# Fitting an antibody to a phasin domain

The starting design is an antibody Fv that sits against the helices of a phasin domain-containing protein from Syntrophus sp. Every structure and binding outcome here is predicted by computation, and none has been measured.

Target sequence: MDSKFMGKQMLQYNKTSFEKSFSTMVNMQNNAEKMFQFWLHQTKGFPEEGRNFMFEWIDFYKKLRDDYKTSVDEGYRKMEEFLSGDHKEV

Starting design: VH: EVQLQQSGPELVKPGASVKVSCKASGYSLLGRIIYWVKQNHGESLEWIAYIFTFFDVAFYNQKFQGKATVTLDKSSSTAFMHLNSLTSEDSAVYYCARGNSGYDFWGQGTLVTVSA VL: QAVVTQESALTTSPGETVTLTCRSSTGAITTNNNVNWVQEKPDHLFSGLIGVLGFRNPGVPARFSGSLTGDKAVLTITGAQTEDEAIYFCALEEGTDWVFGGGTKLTVL

In silico complex, binder last:
């Protein structure tokens, strides 16, 4: 088994571990947001401006989080291309 | 009670510019995202841009980069979309919509017609 | 480029349960995606039905519900009414971009 094949295997393991961890984090955050929204529906009179700010902040954070994921995905794509370019080294 | 009132229809010539307004009332504008959406001739929808009203930060569909510019006037609770260098392909109905991570309330639409 | 696919037309009868589907060309739609359902009634009257995390927007009748099934997003109308005759769009947020489906025309006879 050559070193490039082992590198591809190690890369795929690392990528899968990251994807699972990221997905778990997102699911936990979505559940927390759901609980927060249920809580707000229970508490009449919560200030509208405070509620709006918290939801806009959550939405803005989600954009930044998703931009981070996109950057990591591009990094994995580039590493996958490098390892698949073995024939170019000949 | 919640209203997004858009400016009236526009009939313009190719190469002109148009500025569509979207006035919010019946709710606190700050902290609610304003989305801009194009409805094409075939009734398909295409997002153009959105603006975070508290942060005053806009994000654009790459297709509309350079075509559309969105701005906010907090004092009048009004969002604006400027479309430049209009062509016949820009003829459509344009909507503003509000919400956070979604489109919960929509304006009535602004018909823009580009005709030579 | 992501493409969001919906049924072009569906027909139902008052009182029946109808389901509308929404699929993405880039993969399964999961809880990591933000899916919205929007209703267009005649004369370009748009309203949001289902928003963030599948919550019904305020004022939307309880017969409307959103869910994820398999790799698709689904809008269910339990006990369709004649006023539900409309075009239904799904909108999918991928990254920082939004993509709308082509819309499903629901006819209630």
């Amino acid at each position: 088994m050559d070193s490039k094949f082992m590198g591809k295997q190690m890369l795929q393991y690392n990528k899968t571990s990251f994807e699972k961890s990221f997905s778990t984090m997102v699911n936990m955050q979505n559940n927390a947001e759901k609980m927060f929204q249920f809580w707000l529906h229970q508490t009449k009179g919560f200030p509208e401006e405070g509620r709006n700010f918290m939801f806009e902040w959550i939405d803005f954070y989600k954009k930044l989080r998703d931009d981070y994921k996109t950057s990591v995905d591009e990094g994995y794509r580039k590493m996958e291309e490098f390892l698949s370019g073995d024939h170019k080294e000949v | 009670e919640v209203q997004l009132q858009q400016s009236g229809p526009e009939l313009v010539k190719p190469g002109a510019s148009v500025k569509v307004s979207c006035k919010a009332s019946g709710y606190s504008l700050l902290g609610r995202i304003i989305y801009w959406v194009k409805q094409n001739h075939g009734e398909s929808l295409e997002w153009i841009a959105y603006i975070f009203t508290f942060f005053d930060v806009a994000f654009y569909n790459q297709k509309f980069q350079g075509k559309a510019t969105v701005t906010l006037d907090k004092s009048s609770s009004t969002a604006f979309m400027h479309l430049n260098s209009l062509t016949s392909e820009d003829s459509a109905v344009y909507y503003c919509a509000r919400g956070n991570s979604g489109y919960d309330f929509w304006g009535q639409g602004t018909l823009v017609t580009v005709s030579a | 480029q992501a493409v969001v696919t919906q049924e072009s037309a569906l027909t139902t009868s008052p009182g029946e349960t109808v389901t509308l589907t929404c699929r993405s060309s880039t993969g399964a739609i999961t809880t990591n995606n933000n899916v919205n359902w929007v209703q267009e009634k005649p004369d370009h009257l748009f309203s949001g039905l289902i928003g963030v995390l599948g919550f019904r927007n305020p004022g939307v009748p309880a017969r409307f519900s959103g869910s994820l099934t398999g790799d698709k997003a689904v809008l269910t109308i339990t006990g369709a009414q004649t006023e539900d005759e409309a075009i239904y769009f799904c909108a999918l947020e991928e990254g920082t971009d939004w993509v709308f489906g082509g819309g499903t025309k629901l006819t209630v006879l």

Numbering runs sequentially along each chain, without an antibody scheme. Heavy-chain CDR-H2 lays phenylalanines along the target from F53 to K63, while CDR-H1 and CDR-H3 hydrogen-bond to target N52, E56 and D59. The light chain meets the target between N27 and F38, and again at K63. Each variant is compared with the baseline, the best design so far.

## Heavy-chain R32Q

In CDR-H1, R32 rests against target N52 and hydrogen-bonds to it. Can glutamine stand in?

The substitution is predicted to impair binding. The variant cannot be placed reliably, perhaps because the shorter side chain covers N52 less well.

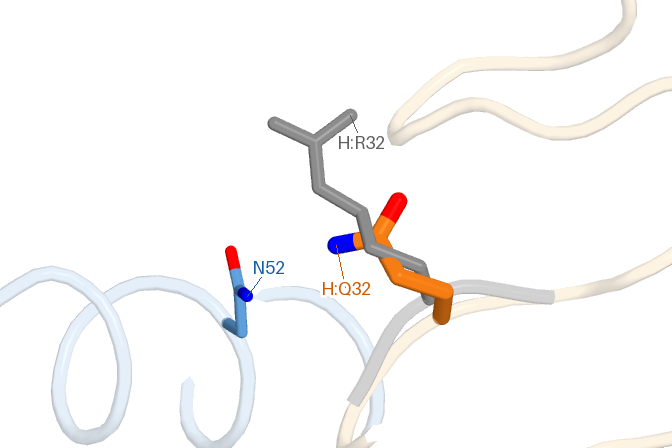
Heavy-chain R32Q near target N52, overlaid on the baseline pose, with the old side chain gray, the new one orange and target residues blue. Here and below, any dashes link polar atoms that lie close in one sampled model; the text counts only contacts that most of the models share.

## Light-chain F55W

In CDR-L2, F55 lies against target K34, Q37 and F38. What does a larger ring do?

It is predicted to be neutral, so the baseline stays. Tryptophan trades that packing for a hydrogen bond to Q37, apparently an even exchange.

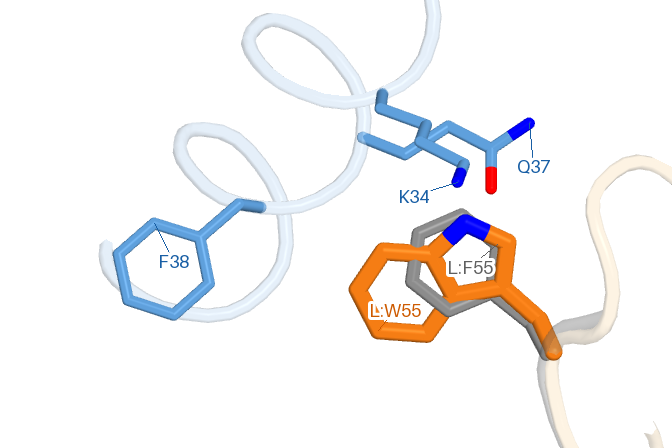
Light-chain F55W with target K34, Q37 and F38.

## Light-chain F55T

What if the same ring, beside target K34, Q37 and F38, gives way to threonine?

This variant comes out behind in the prediction, with no dependable pose. A small, polar side chain probably cannot span the surface that a ring covers.

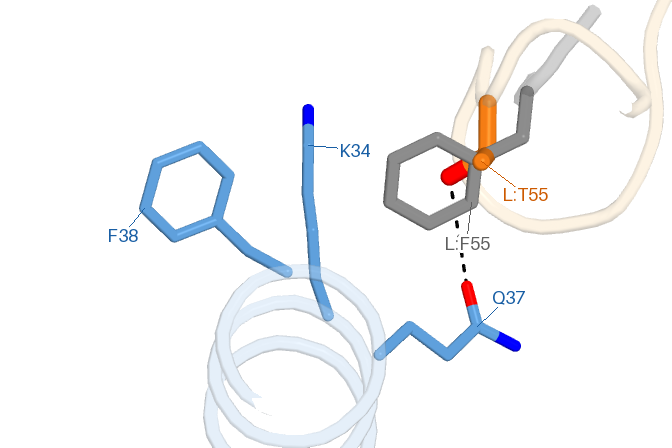
Light-chain F55T with target K34, Q37 and F38.

## Heavy-chain F55W

The heavy chain's own F55, in CDR-H2, contacts target E56, W57 and F60. How does tryptophan fare there?

The predicted effect is negative. Its placement is uncertain, but the double ring may be too bulky for this aromatic patch.

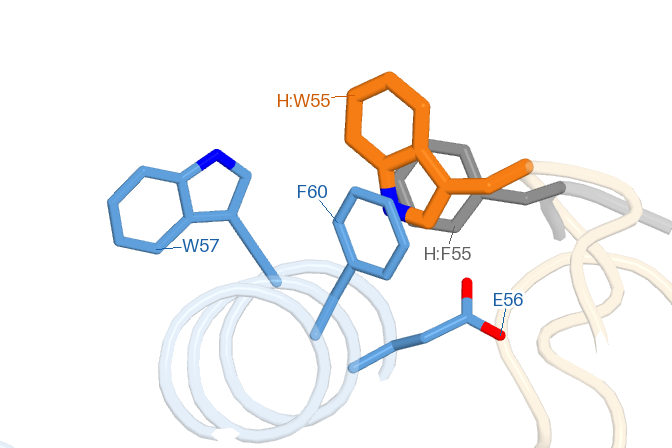
Heavy-chain F55W with target E56, W57 and F60.

## Heavy-chain F54L

Next door, F54 leans on target F53, and its backbone hydrogen-bonds to target E56. What happens with leucine?

The variant is predicted to bind better and becomes the baseline. Leucine keeps the backbone bond and nestles against target F53, E56 and W57. Heavy-chain R32 and T53 gain hydrogen bonds to E56, while heavy-chain F59 loses contact with target F60. The smaller, branched side chain probably lets the loop settle closer to the helix.

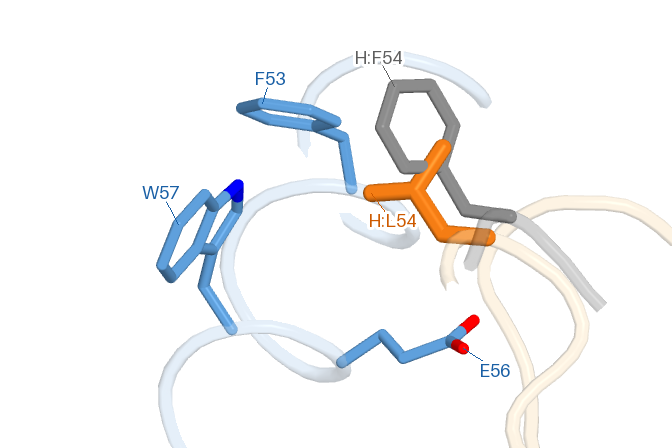
Heavy-chain F54L with target F53, E56 and W57.

## Heavy-chain N100W

In CDR-H3, N100 touches target F55 and hydrogen-bonds to target D59. Does tryptophan suit this spot?

It is predicted to be strongly deleterious, and no trustworthy pose emerges. So large a ring likely crowds a space that fits a compact polar group.

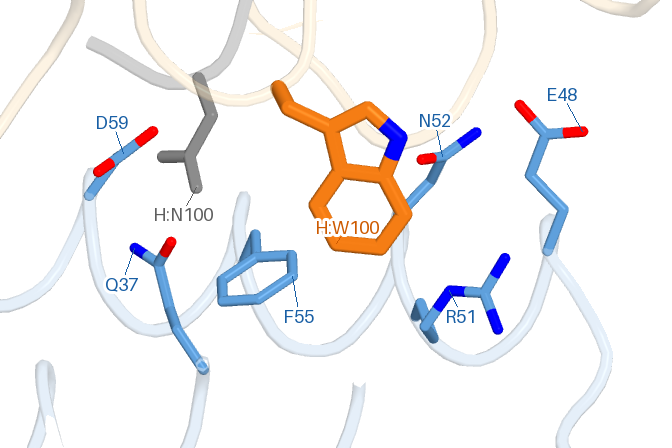
Heavy-chain N100W overlaid on the baseline pose, with target Q37, E48, R51, N52, F55 and D59.

## Heavy-chain F55E

Heavy-chain F55 now sits against target W57 and F60. What does glutamate do in its place?

The variant comes out far behind in the prediction, with its position unresolved. The likely cost is replacing a hydrophobic ring with a charge beside aromatic residues, on an already acidic helix.

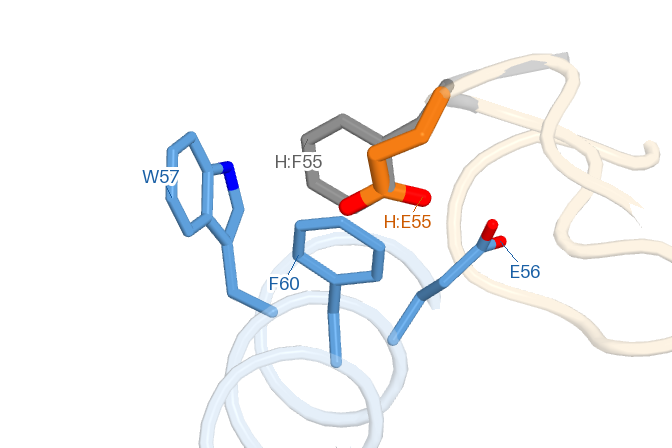
Heavy-chain F55E overlaid on the baseline pose, with target E56, W57 and F60.

## Light-chain F55Y

Light-chain F55 contacts target K34 and Q37 in this baseline. Does adding a hydroxyl matter?

Tyrosine is predicted to impair binding and yields no reliable pose. Since tryptophan is tolerated in the starting design, size alone is an unlikely cause; the hydroxyl may land where it lacks a partner.

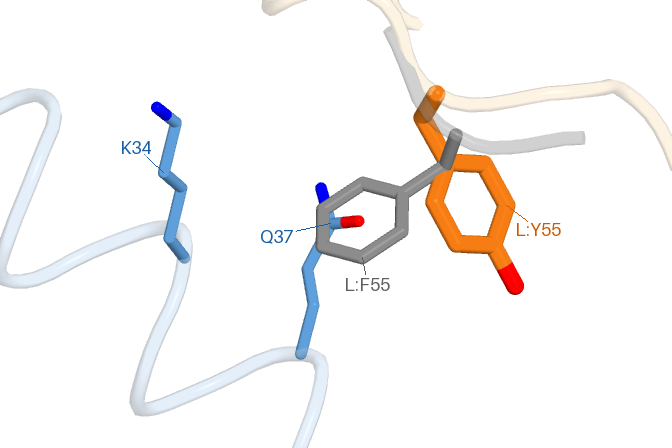
Light-chain F55Y with target K34 and Q37.

## Light-chain V52L

In CDR-L2, V52 only grazes target E33, Q37 and K62. What comes of lengthening it to leucine?

The predicted effect is negative. The complex is too uncertain to read, and valine's faint contacts do not explain the result.

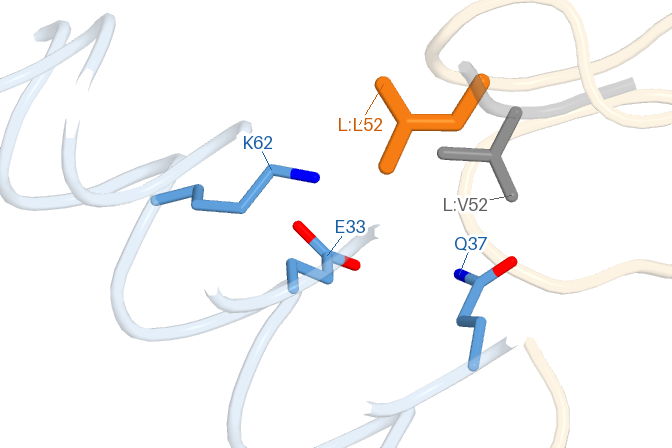
Light-chain V52L with target E33, Q37 and K62.

## Heavy-chain L30Y

In CDR-H1, L30 lies just within reach of target N52 and E56. How does tyrosine compare?

This variant is predicted to bind worse and has no well-defined pose. The ring may fit poorly with the loop as it currently sits, though the contacts offer little evidence.

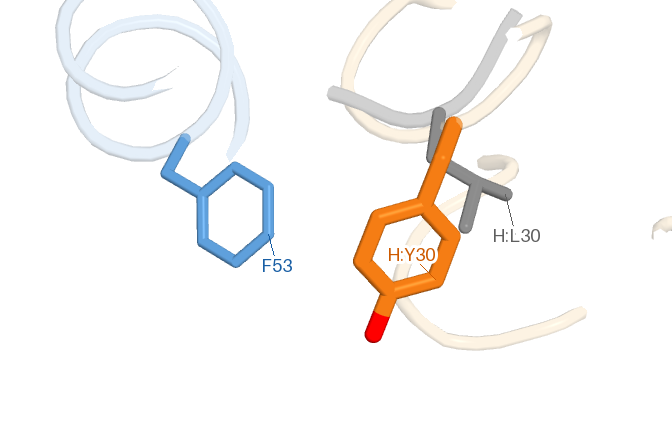
Heavy-chain L30Y with target F53.

## Heavy-chain I33S

Also in CDR-H1, I33 presses against target D59. What does a small, polar serine change?

The substitution is predicted to be beneficial and is carried forward. Serine hydrogen-bonds to target E56 through both backbone and side chain. In the heavy chain, R32 gains a salt bridge to target E48, L30 meets target F53, and V57 meets target F60. Heavy-chain G31 and R32 give up their backbone bonds to E56, and light-chain L53 leaves target N30. A hydroxyl plausibly suits this acidic surface better than a hydrocarbon does.

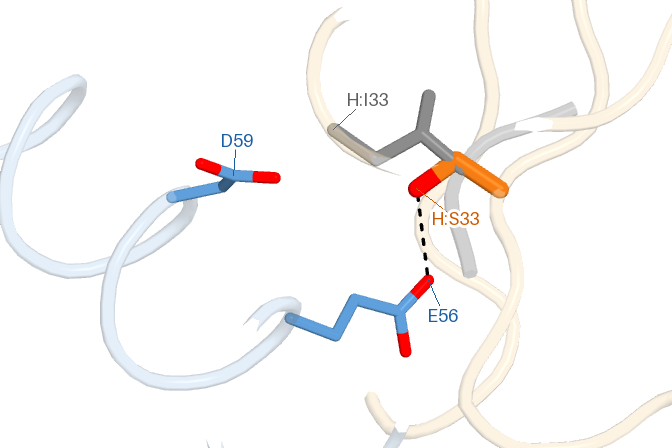
Heavy-chain I33S with target E56 and D59.

## Light-chain T31D+T96Q

The backbone of T31 in CDR-L1 hydrogen-bonds to target N30, while T96 in CDR-L3 skims target K63 and D67. What follows from making them aspartate and glutamine?

The pair comes out ahead in the prediction and joins the baseline. D31 lies against target K34 and forms a salt bridge with it, in place of the N30 bond, and light-chain N32 gains a hydrogen bond to that lysine. Q96 rests on K63 and hydrogen-bonds to D67. Charge pairing and longer reach may both help, but neither substitution is tested alone.

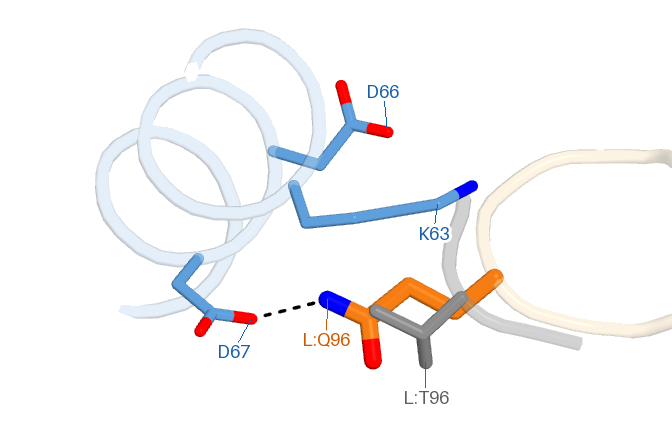
Light-chain T96Q with target K63, D66 and D67.

## Heavy-chain S101N

In CDR-H3, S101 hydrogen-bonds to target D59 through its backbone and side chain. Can asparagine take over?

Predicted binding is about the same, and serine stays. Asparagine only brushes target E33, Q37 and D59, and light-chain E93 ends up near the like-charged D59. The serine's bonds may matter less than they appear to.

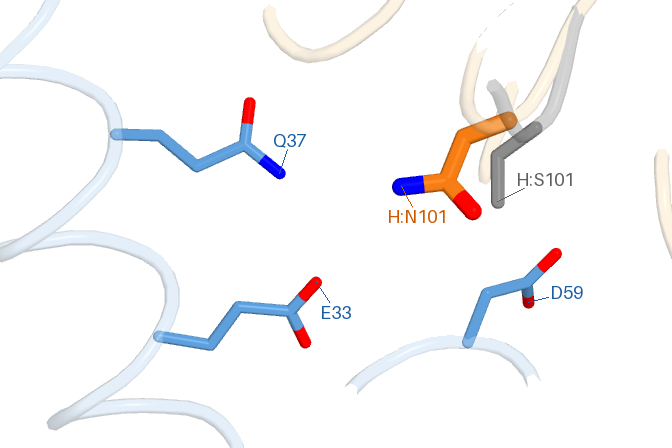
Heavy-chain S101N with target E33, Q37 and D59.

## Heavy-chain L30Y on the current baseline

Heavy-chain L30 now rests against target F53. What does tyrosine do in this setting?

Here it is predicted to be neutral, and it is not kept. The ring makes only marginal contact with F53. The contrast with its earlier result suggests that a substitution's cost depends on the surrounding design.

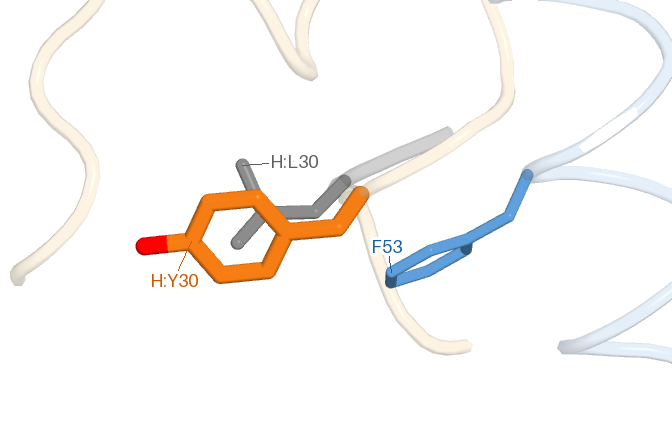
Heavy-chain L30Y with target F53.

## Heavy-chain I51L

In CDR-H2, I51 scarcely reaches target E56. Does its isomer leucine make a difference?

It is predicted to improve binding, giving a new baseline. Leucine remains just as peripheral, heavy-chain S101 loses its backbone bond to target D59, and light-chain E93 comes close to that same acid. These contacts do not explain the gain.

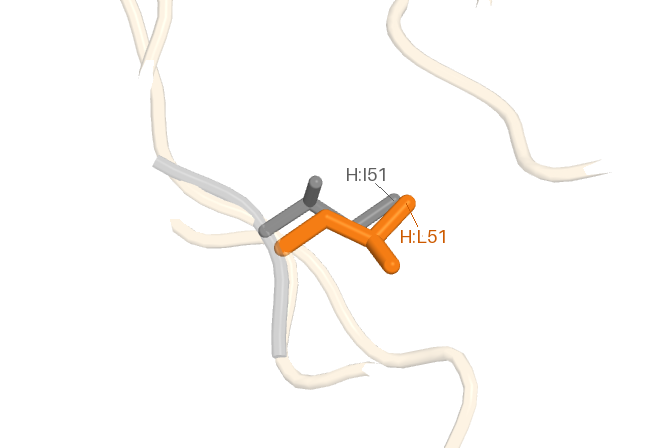
Heavy-chain I51L, with no target residue near enough to draw.

## Heavy-chain F52L

The neighboring F52 spans target E56, D59, F60 and K63. How does leucine do here?

The variant is predicted to bind far worse. Leucine retains E56, D59 and F60 but misses K63. Heavy-chain Y50 also loses K63, heavy-chain L30 leaves target F53, and heavy-chain T53 loses a hydrogen bond to E56. New contacts, from heavy-chain F55 to E56 and light-chain V52 to target Q37, do not compensate. The broad ring probably anchors the surrounding loops.

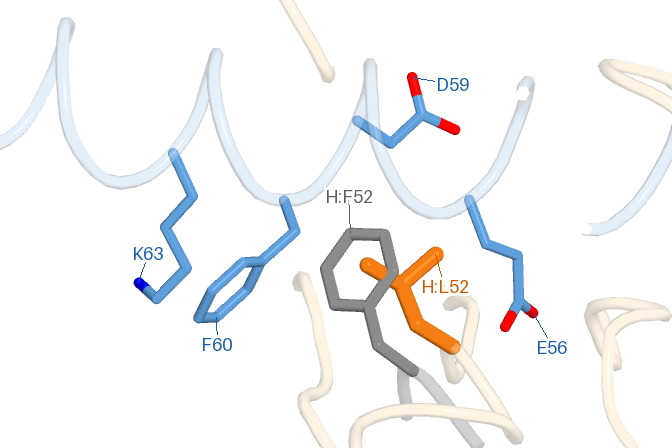
Heavy-chain F52L with target E56, D59, F60 and K63.

## Heavy-chain R32W+N100H

R32 forms a salt bridge with target E48 and touches target N52, while N100 contacts target F55. What if both become aromatic?

The pair comes out level in the prediction and is not adopted. W32 keeps the N52 contact without the salt bridge, and H100 lies against both N52 and F55. Added packing may offset the lost charge pair, though the separate effects are unknown.

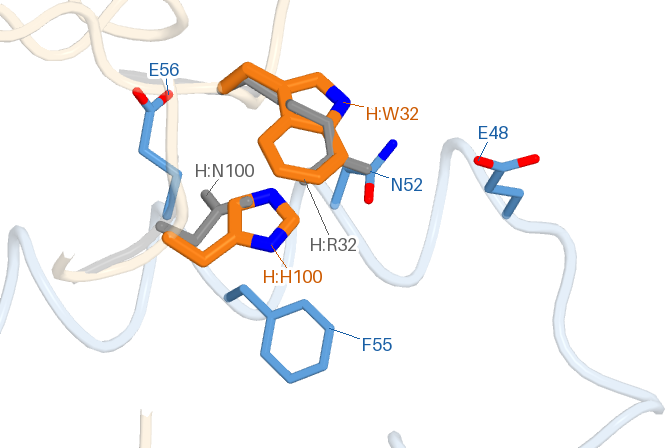
Heavy-chain R32W+N100H with target E48, N52, F55 and E56.

## The final design

The best design carries heavy-chain I33S+I51L+F54L and light-chain T31D+T96Q. It is predicted to bind far better than the start, with moderate confidence in the modelled interface.

Final design: VH: EVQLQQSGPELVKPGASVKVSCKASGYSLLGRSIYWVKQNHGESLEWIAYLFTLFDVAFYNQKFQGKATVTLDKSSSTAFMHLNSLTSEDSAVYYCARGNSGYDFWGQGTLVTVSA VL: QAVVTQESALTTSPGETVTLTCRSSTGAITDNNNVNWVQEKPDHLFSGLIGVLGFRNPGVPARFSGSLTGDKAVLTITGAQTEDEAIYFCALEEGQDWVFGGGTKLTVL

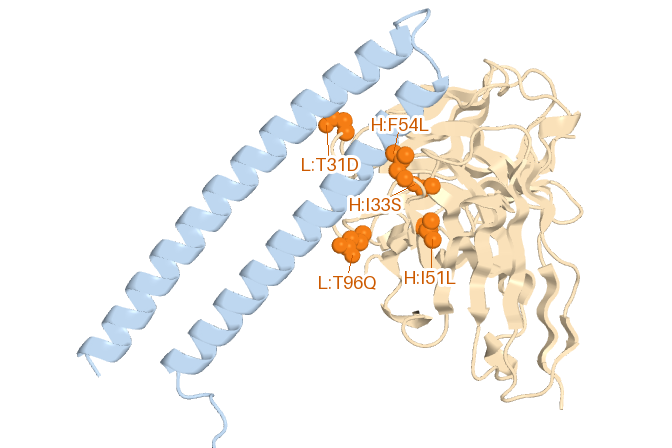
The whole final complex, with the target pale blue, the binder pale orange and the side chains that differ from the start as orange spheres.

## What does this target want from a binder?

The predictions favor a hydrophobic CDR-H2 against target F53, W57 and F60, with phenylalanine at heavy-chain 52 and 55 and the smaller leucine at 54. Beside it, they favor a small hydrogen-bonding residue at heavy-chain 33, facing target E56. Leucine is preferred at heavy-chain 51, for unclear reasons.

In the light chain, they favor an acid at 31 facing target K34 together with glutamine at 96, which finally reaches target K63, D66 and D67. Light-chain 55 accepts phenylalanine or tryptophan, but fares worse with threonine or tyrosine.

The predictions argue most strongly against leucine at heavy-chain 52, an acid at heavy-chain 55 and tryptophan at heavy-chain 100. They also disfavor heavy-chain R32Q and F55W and light-chain V52L. Extra bulk alone brings no predicted gain; what appears to count is matching each side chain's shape and polarity to the patch it faces.